An aspartate in a loop is the most distinctive residue of this site on the ferredoxin subunit of 3-phenylpropionate dioxygenase, from an unclassified member of the Methanomassiliicoccales. The binder is an antibody Fv, numbered sequentially along each chain. All structures and effects on binding here are a model's predictions, presumably reasonable guesses, and none is measured.

Target sequence: MKVLVGKDADIKEGRLKGVVVDGRKFVVGRYLGQLFAMDGKCSHAGFDLIYGTVRDGTVICPAHGAAFDINDGRKVAHAGAKDLRVYIVSVEGDDVYMEI

Starting antibody: VH: EVQLQESGPSLVKPSQTLSLTCSVTGDSIRRYTWSWIRKFPGNKLEYMGYIYKNGYTEYHPSLKSRISITRDTSKNQYYLQLNSVTTEDTATYYCASSNRDVWGAGTTVTVSS VL: DIVLTQSPATLSVTPGDSVSLSCRASQSVLFLLHWYQQKSHESPRLLIKYASTLMSGIPSRFSGSGSGTDFTLSINSVETEDFGMYFCQQGFEPPSTFGGGTKLEIK

Computed backbone of the complex, before any changes:
Amino acid sequence: MKVLVGKDADIKEGRLKGVVVDGRKFVVGRYLGQLFAMDGKCSHAGFDLIYGTVRDGTVICPAHGAAFDINDGRKVAHAGAKDLRVYIVSVEGDDVYMEI
Amino acid sequence: EVQLQESGPSLVKPSQTLSLTCSVTGDSIRRYTWSWIRKFPGNKLEYMGYIYKNGYTEYHPSLKSRISITRDTSKNQYYLQLNSVTTEDTATYYCASSNRDVWGAGTTVTVSS
Amino acid sequence: DIVLTQSPATLSVTPGDSVSLSCRASQSVLFLLHWYQQKSHESPRLLIKYASTLMSGIPSRFSGSGSGTDFTLSINSVETEDFGMYFCQQGFEPPSTFGGGTKLEIK
């Protein structure tokens, strides 16, 4: 299922944008020019990842420091977290889409 | 499999411009962010700068006034230009992908009169 | 800039010994510390990413630990192919910086 995320220009380097589809939360971000998308809730305690930070190819949850690789969603920090699902992101014209 | 190869002069005179090419095979350079790194005599490594997927660049602050990283997606190559070199720019220069952790073999450049 | 201090500068061992290499950051880099191996006439090779994540294809005798400012690369039962330079690198804050390296050499 292809979902409109927003404008390419509005997703700034190192920033996260939240998307909600049918009650499910997602985050879309940009790191070193690369768009990425993943589950929007931290797998450790369910905290919203839109309040997280993007550093060194990871999304870091501010609550307990759980961190996830932007390319494959693998947990890279905090033993209590589980891998997150990542989603394909595409750009058509000025618009960004996510495949869920 | 992605492979990177640096090419360019091995000797450059002080005050001249150092120009290097990174040739990429096995994937399109549009897919990743690409960097230049150098290793000085004495084994000190320094990231010099990046060219992002979208073509924007980011440079080490100490090099910003004299560095340029560009690319030619039709040739699948990206480039380093370092102006006004001194003997302190003598180093082995590597191109690398930041997303895939792939490095070229490196090319040694000596800056000497 | 974040300074990474590696110690010792040189570590001389016999194959079969177990060793630990230290990297200390001038400020916290969280877990965003990576380890590279560089042998003579080769490009650097990433061993450990994010302090403790072993890269695919790297022997399990390599491991990483630590967070914040203090990090350790451990090699359990050094093999002859392991001799060379080891560098740590932080990705926490631009500009990304490397440590000065530890040379692992045969005793």
């Amino acid at each position: 299922m292809k979902v409109l995320v927003g404008k390419d220009a509005d997703i700034k380097e190192g920033r996260l944008k939240g998307v909600v589809v049918d009650g499910r939360k997602f985050v879309v971000g940009r790191y070193l020019g690369q768009l990425f998308a993943m589950d929007g809730k931290c797998s450790h305690a369910g905290f919203d990842l839109i309040y997280g930070t993007v550093r060194d190819g990871t999304v870091i949850c501010p609550a307990h420091g759980a961190a996830f690789d932007i390319n494959d969603g693998r947990k890279v920090a905090h033993a209590g977290a589980k891998d997150l699902r990542v989603y394909i992101v595409s750009v058509e014209g000025d618009d960004v889409y996510m495949e869920i | 499999e992605v492979q990177l190869q640096e090419s360019g002069p091995s000797l450059v005179k002080p005050s001249q411009t150092l120009s290097l090419t990174c040739s990429v095979t096995g994937d399109s350079i549009r897919r990743y962010t690409w960097s230049w790194i150098r290793k000085f005599p004495g084994n000190k490594l320094e990231y010099m700068g990046y060219i992002y997927k979208n073509g924007y660049t980011e440079y080490h602050p100490s090099l910003k006034s004299r560095i340029s990283i560009t690319r030619d997606t039709s040739k699948n190559q990206y480039y380093l230009q370092l102006n006004s070199v001194t003997t302190e720019d003598t180093a082995t220069y590597y191109c690398a992908s930041s997303n895939r952790d792939v490095w070229g073999a490196g090319t040694t450049v000596t800056v000497s009169s | 800039d974040i300074v990474l201090t590696q110690s010792p500068a040189t570590l001389s061992v016999t194959p079969g010994d177990s060793v630990s290499l230290s990297c200390r950051a001038s400020q916290s880099v969280l877990f965003l510390l990576h380890w590279y191996q560089q042998k003579s006439h080769e490009s650097p090779r990433l061993l450990i990413k994010y302090a403790s994540t072993l890269m695919s294809g790297i022997p399990s005798r390599f491991s990483g630990s630590g967070s914040g400012t203090d990090f350790t690369l451990s090699i359990n039962s050094v093999e002859t192919e392991d001799f060379g330079m080891y560098f740590c690198q932080q990705g926490f804050e631009p500009p990304s910086t490397f440590g000065g390296g530890t040379k692992l050499e045969i005793k």

At the start, the light chain hydrogen-bonds to that aspartate, target D56, while the heavy chain rests on target L32, G33 and Q34. Each candidate is compared with the baseline, the best design so far.

## Candidate 1

Q: Light-chain T53 has no steady target contact, while light-chain F92 packs against target R55 and hydrogen-bonds to it through its backbone. What follows from T to Q at position 53 and F to W at position 92?

A: The candidate ranks worse. Q53 grazes target K75 and V76, and W92 keeps the old interactions, so the contacts leave the decline unexplained.

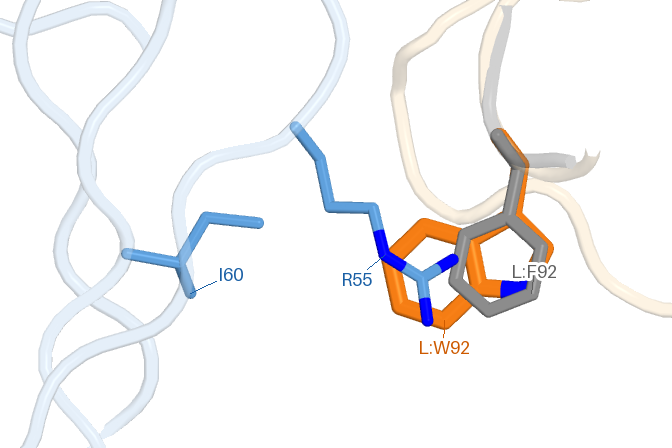
Light-chain F to W at position 92 near target R55 and I60, with the old side chain gray, the new one orange and target residues blue. These views use one predicted model apiece and draw its polar contacts as dashes; only those that persist from model to model count as bonds in the text.

## Candidate 2

Q: What if light-chain F to W at position 92, beside target R55, comes with N to D at heavy-chain position 54, which has no steady contact?

A: This also ranks worse, and no reliable pose emerges. Suspicion falls on the shared tryptophan, though it is never tested alone.

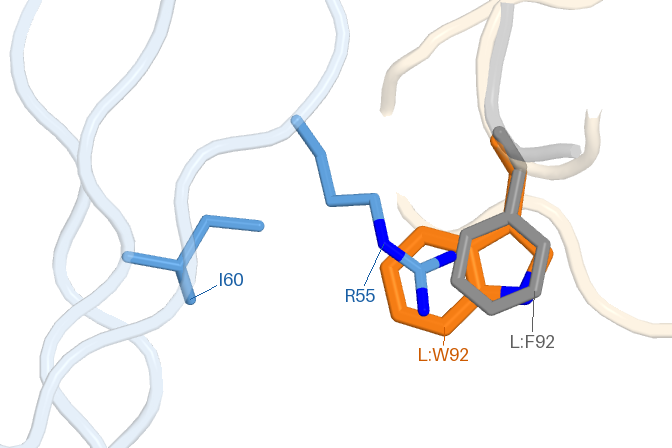
Light-chain F to W at position 92, with target R55 and I60.

## Candidate 3

Q: Heavy-chain T33 rests on target L32 and hydrogen-bonds to its backbone. How does T to A at position 33 fare alongside heavy-chain R to S at position 31 and light-chain T to Q at position 53, both lacking steady contacts?

A: It ranks far better and becomes the baseline. A33 gives up the hydrogen bond but still touches the leucine. Heavy-chain K53 now bonds backbone to backbone with target L32, and heavy-chain N54 meets target G33. S31 stays free, and Q53 brushes target R74 and V76. The smaller alanine may let the target loop settle closer, but the three replacements share the credit.

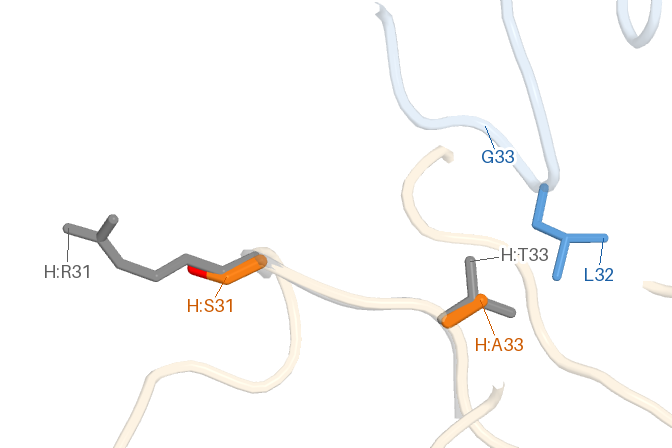
Heavy-chain T to A at position 33 and R to S at position 31, with target L32 and G33.

## Candidate 4

Q: Light-chain F31 touches target A77, and light-chain Y50 lies against target T58 and V76 while bonding to the D56 backbone. What about F to M at position 31 with Y to R at position 50?

A: The pair ranks far worse. M31 keeps its contact. R50 adds a salt bridge to target D69 and a bond to the G57 backbone, but leaves T58. The added polar contacts apparently cannot replace aromatic packing.

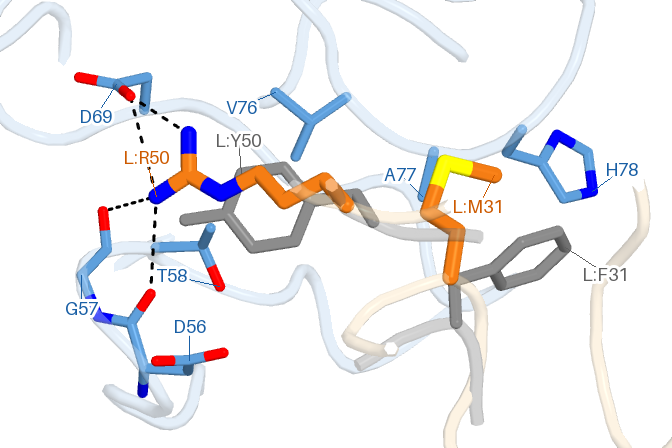
Light-chain Y to R at position 50 and F to M at position 31, with target D56, G57, T58, D69, V76 and A77.

## Candidate 5

Q: Heavy-chain Y32 has no steady contact, and light-chain E93 grazes target R55. What do Y to K at position 32 and E to Q at position 93 bring?

A: The design ranks better, and both are kept. Neither new residue holds the target, although light-chain K49 gains a salt bridge to target D69. A more positive binder may suit the site's acidic residues.

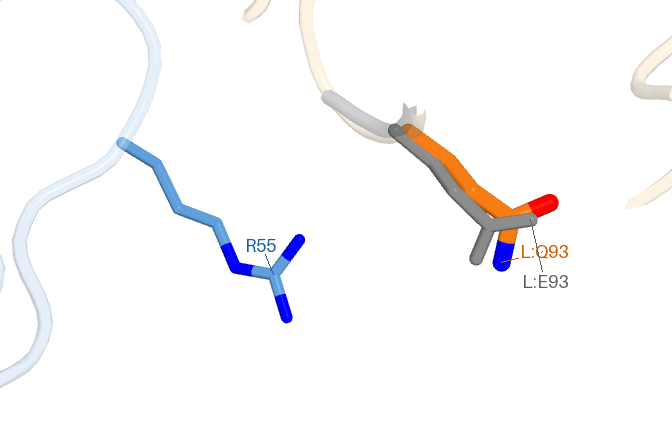
Light-chain E to Q at position 93, with target R55.

## Candidate 6

Q: Light-chain P94 and S96 make no steady contacts. What happens with P to R at position 94 and S to L at position 96?

A: A new baseline results, as this ranks better. R94 only brushes target Y31 and L32, L96 stays free, and the light-chain K49 salt bridge disappears. Contacts explain little here; charge or loop shape may contribute.

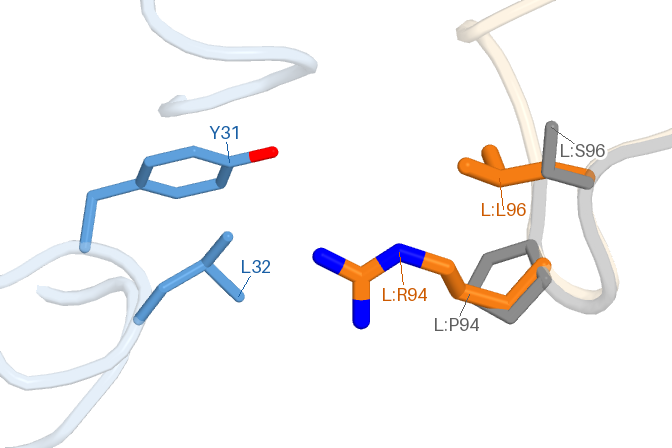
Light-chain P to R at position 94 and S to L at position 96, with target Y31 and L32.

## Candidate 7

Q: Heavy-chain N54 sits against target G33, and light-chain L30 skims target I60. How do N to K at position 54 and L to I at position 30 compare?

A: Together they rank worse. I30 behaves like the leucine. K54 trades G33 for a salt bridge to target D8 but approaches target R30, where like charges may repel.

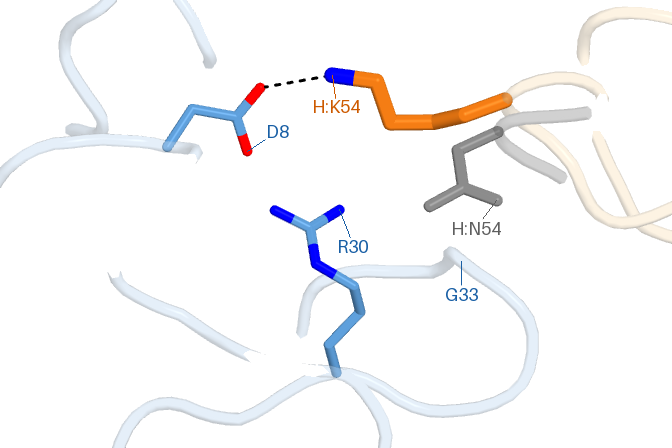
Heavy-chain N to K at position 54, with target D8, R30 and G33.

## Candidate 8

Q: Light-chain L32 packs against target R55 and D56, and light-chain G91 just reaches D56. What comes of L to I at position 32 and G to R at position 91?

A: This ranks far worse, even though R91 forms a salt bridge with target D56. I32 loses target R55. A long side chain in place of glycine may crowd the aspartate's surroundings.

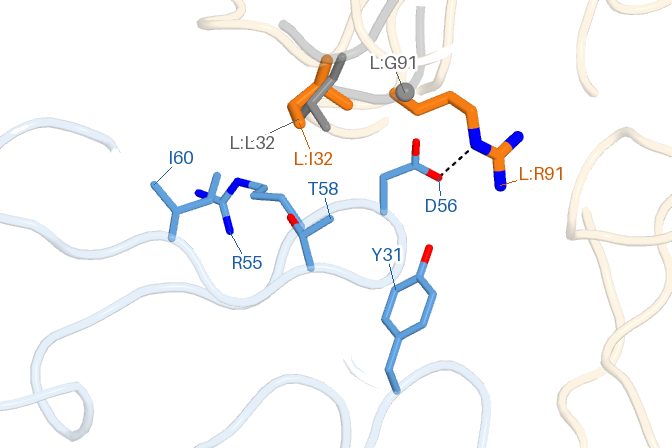
Light-chain L to I at position 32 and G to R at position 91, with target R55, D56, T58 and I60.

## Candidate 9

Q: Heavy-chain K53 contacts target L32, G33 and Q34, and heavy-chain R100 forms a salt bridge with target D56. What about K to R at position 53 and R to G at position 100, plus L to I at light-chain position 32, against target R55 and D56?

A: The trio ranks worse. R53 and I32 preserve their contacts, but G100 has none, making the lost salt bridge the likeliest cost.

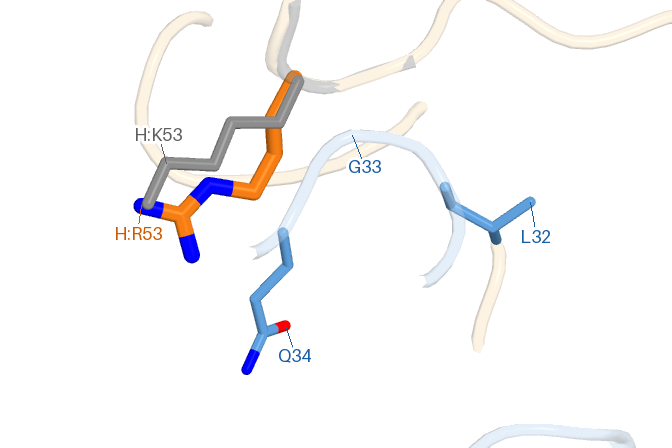
Heavy-chain K to R at position 53, with target L32, G33 and Q34.

## Candidate 10

Q: Heavy-chain Y50 and Y52 both press on target L32, and Y52 also meets target E13. What is the effect of Y to F at position 50 and Y to L at position 52?

A: The candidate ranks far worse. The same target residues are touched, so the contacts offer no explanation; the hydroxyls or the ring's shape may matter.

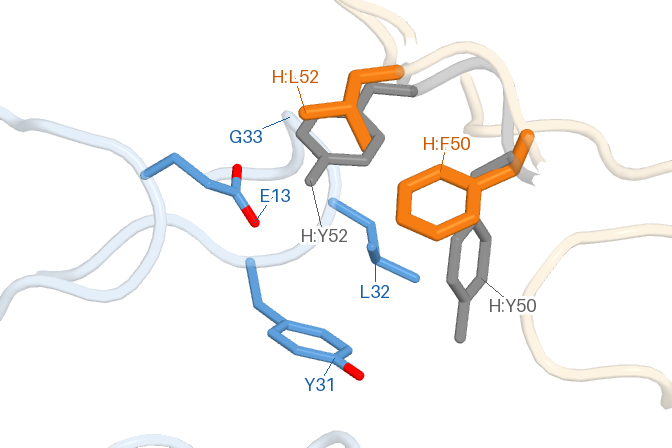
Heavy-chain Y to L at position 52 and Y to F at position 50, with target E13, Y31, L32 and G33.

## Candidate 11

Q: Light-chain Y50 contacts target D56, T58 and V76, and light-chain G91 grazes D56. How do Y to Q at position 50 and G to N at position 91 fare?

A: They rank far worse, with no dependable pose. Lost ring packing and crowding near the aspartate are both plausible causes.

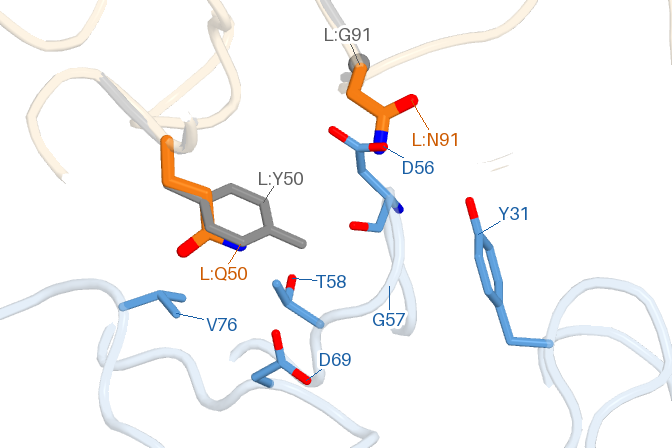
Light-chain Y to Q at position 50 and G to N at position 91, laid onto the baseline's pose, with target D56, T58 and V76.

## Candidate 12

Q: Heavy-chain Y52 meets target E13 and L32, while light-chain F31 now covers target I60, A67, V76 and A77. What follows from Y to I at position 52 and F to M at position 31?

A: The result ranks far worse. I52 loses E13, M31 loses I60 and A67, and the heavy-chain K53 backbone bond goes too. These nonaromatic side chains seem to cover the surface less well.

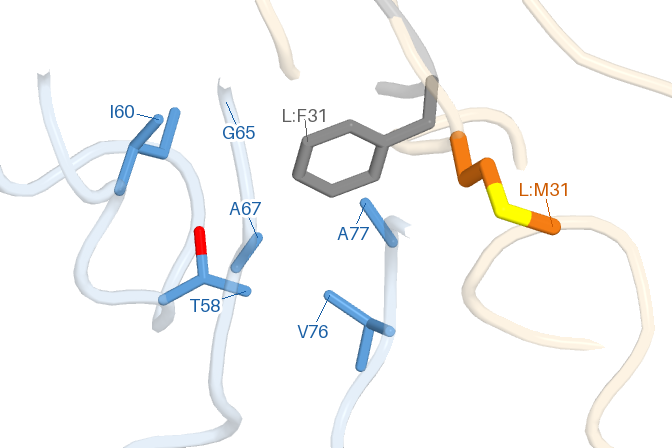
Light-chain F to M at position 31, with target I60, A67, V76 and A77.

## Candidate 13

Q: Suppose Y to S at heavy-chain position 52, against target E13 and L32, accompanies G to R at light-chain position 91, beside target D56?

A: It ranks far worse, and the model finds no convincing pose. Both halves of the interface may be disturbed at once.

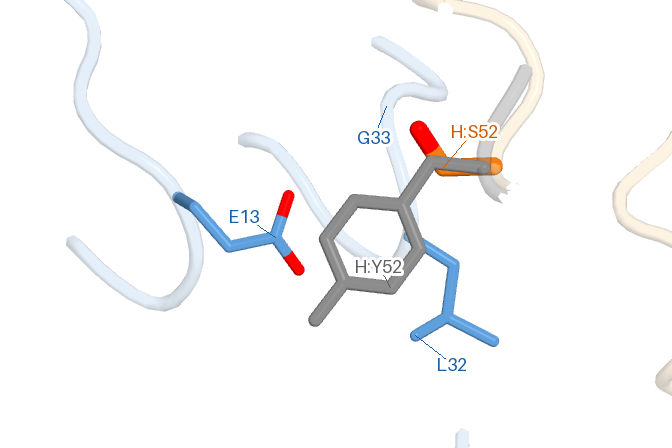
Heavy-chain Y to S at position 52, laid onto the baseline's pose, with target E13, L32 and G33.

## Candidate 14

Q: Light-chain Q53 brushes target K75 and V76, and light-chain G91 brushes target D56. What about Q to F at position 53 with G to R at position 91?

A: Again the design ranks far worse. F53 packs against V76 and R91 pairs with D56, but heavy-chain R100 and light-chain L32 and H34 all lose that aspartate. The arginine appears to displace its established partners.

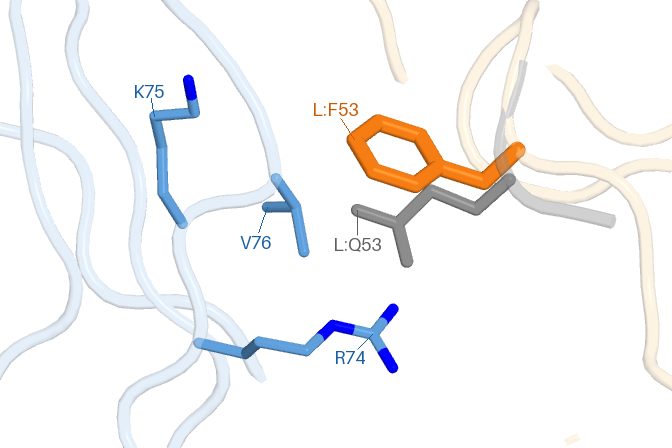
Light-chain Q to F at position 53, with target R74, K75 and V76.

## Candidate 15

Q: Light-chain Y50 contacts target D56, T58 and V76, while light-chain R94 skims target Y31 and L32. What do Y to Q at position 50 and R to L at position 94 do?

A: This pairing ranks worse. Q50 adds a hydrogen bond to D56 but abandons T58 and V76, L94 makes no steady contact, and light-chain F31 loses target I60. Reduced packing probably outweighs the new bond.

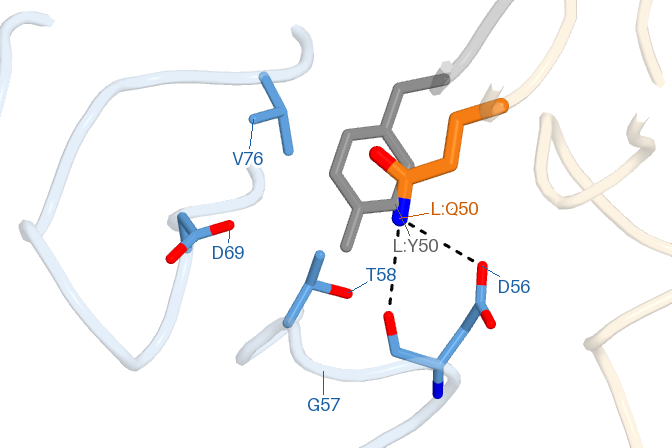
Light-chain Y to Q at position 50, with target D56, T58 and V76.

## Candidate 16

Q: Heavy-chain A33 touches target L32, and light-chain Q93 grazes target R55. What happens on restoring the starting residues, with A to T at position 33 and Q to E at position 93?

A: The reversal ranks far worse. E93 still grazes R55. T33 regains its hydrogen bond, but heavy-chain K53 loses its backbone bond, and both it and heavy-chain N54 leave target G33. Heavy-chain E58 also nears the like-charged target E13. This mirrors candidate 3 and supports a role for alanine, without isolating it.

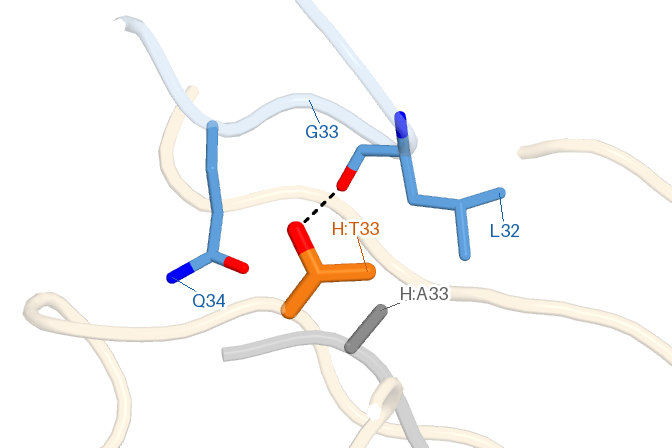
Heavy-chain A to T at position 33, with target L32, G33 and Q34.

## Candidate 17

Q: Heavy-chain N54 rests on target G33, and light-chain Y50 on target T58 and V76. How about N to F at position 54 and Y to L at position 50?

A: The candidate ranks far worse and has no trustworthy pose. Leucine lacks the ring and hydroxyl, and phenylalanine may be too bulky; either could be responsible.

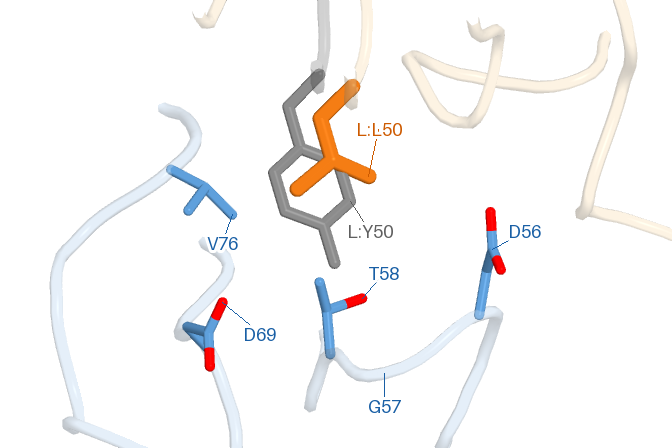
Light-chain Y to L at position 50, with target D56, T58 and V76.

## Candidate 18

Q: Heavy-chain Y52 touches target E13 and L32, heavy-chain N54 target G33, and light-chain F92 target R55. What results from Y to S at position 52, N to D at position 54 and F to W at position 92?

A: The combination ranks worse. S52 loses E13, D54 only skims target R30 and G33, and W92 keeps its contacts. Thinner heavy-chain packing is a likely cause.

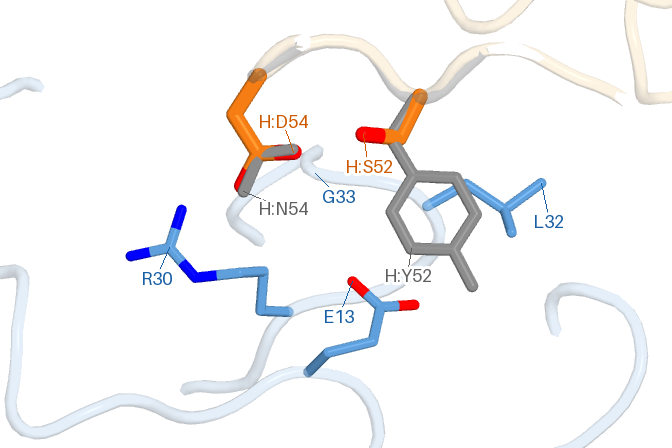
Heavy-chain Y to S at position 52 and N to D at position 54, with target E13, R30, L32 and G33.

## What the target wants

Candidate 6 is the best overall, ranking far better than the start with a confidently predicted interface. It carries heavy-chain S31, K32 and A33 with light-chain Q53, Q93, R94 and L96.

Final antibody: VH: EVQLQESGPSLVKPSQTLSLTCSVTGDSIRSKAWSWIRKFPGNKLEYMGYIYKNGYTEYHPSLKSRISITRDTSKNQYYLQLNSVTTEDTATYYCASSNRDVWGAGTTVTVSS VL: DIVLTQSPATLSVTPGDSVSLSCRASQSVLFLLHWYQQKSHESPRLLIKYASQLMSGIPSRFSGSGSGTDFTLSINSVETEDFGMYFCQQGFQRPLTFGGGTKLEIK

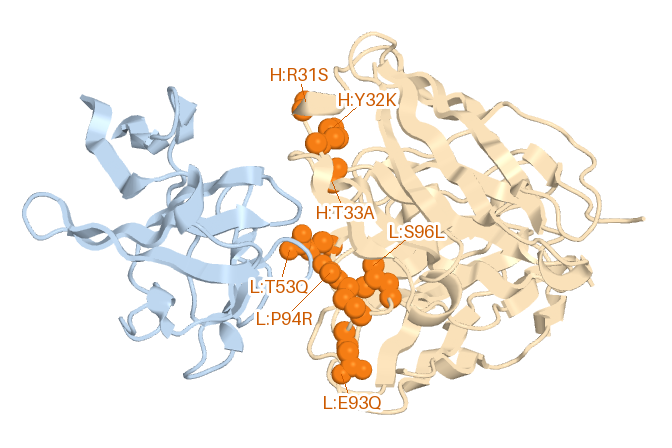
The final complex, with the target pale blue, the binder pale orange and side chains that differ from the start as orange spheres.

Around target L32 and G33, the predictions favor a small residue at heavy-chain position 33, tyrosines at 50 and 52, the backbone bond from K53 and a compact, neutral N54. Target D56 is best served by heavy-chain R100 and light-chain H34 and L32, with glycine leaving room at light-chain position 91. Light-chain aromatics supply the remaining packing: F31 on target I60, A67, V76 and A77, Y50 on target T58 and V76, and F92 on target R55.

Since the replacements come in groups, these preferences are inferences. The predictions argue against giving up those rings, enlarging light-chain G91 or F92, or adding a salt bridge at the expense of a close fit.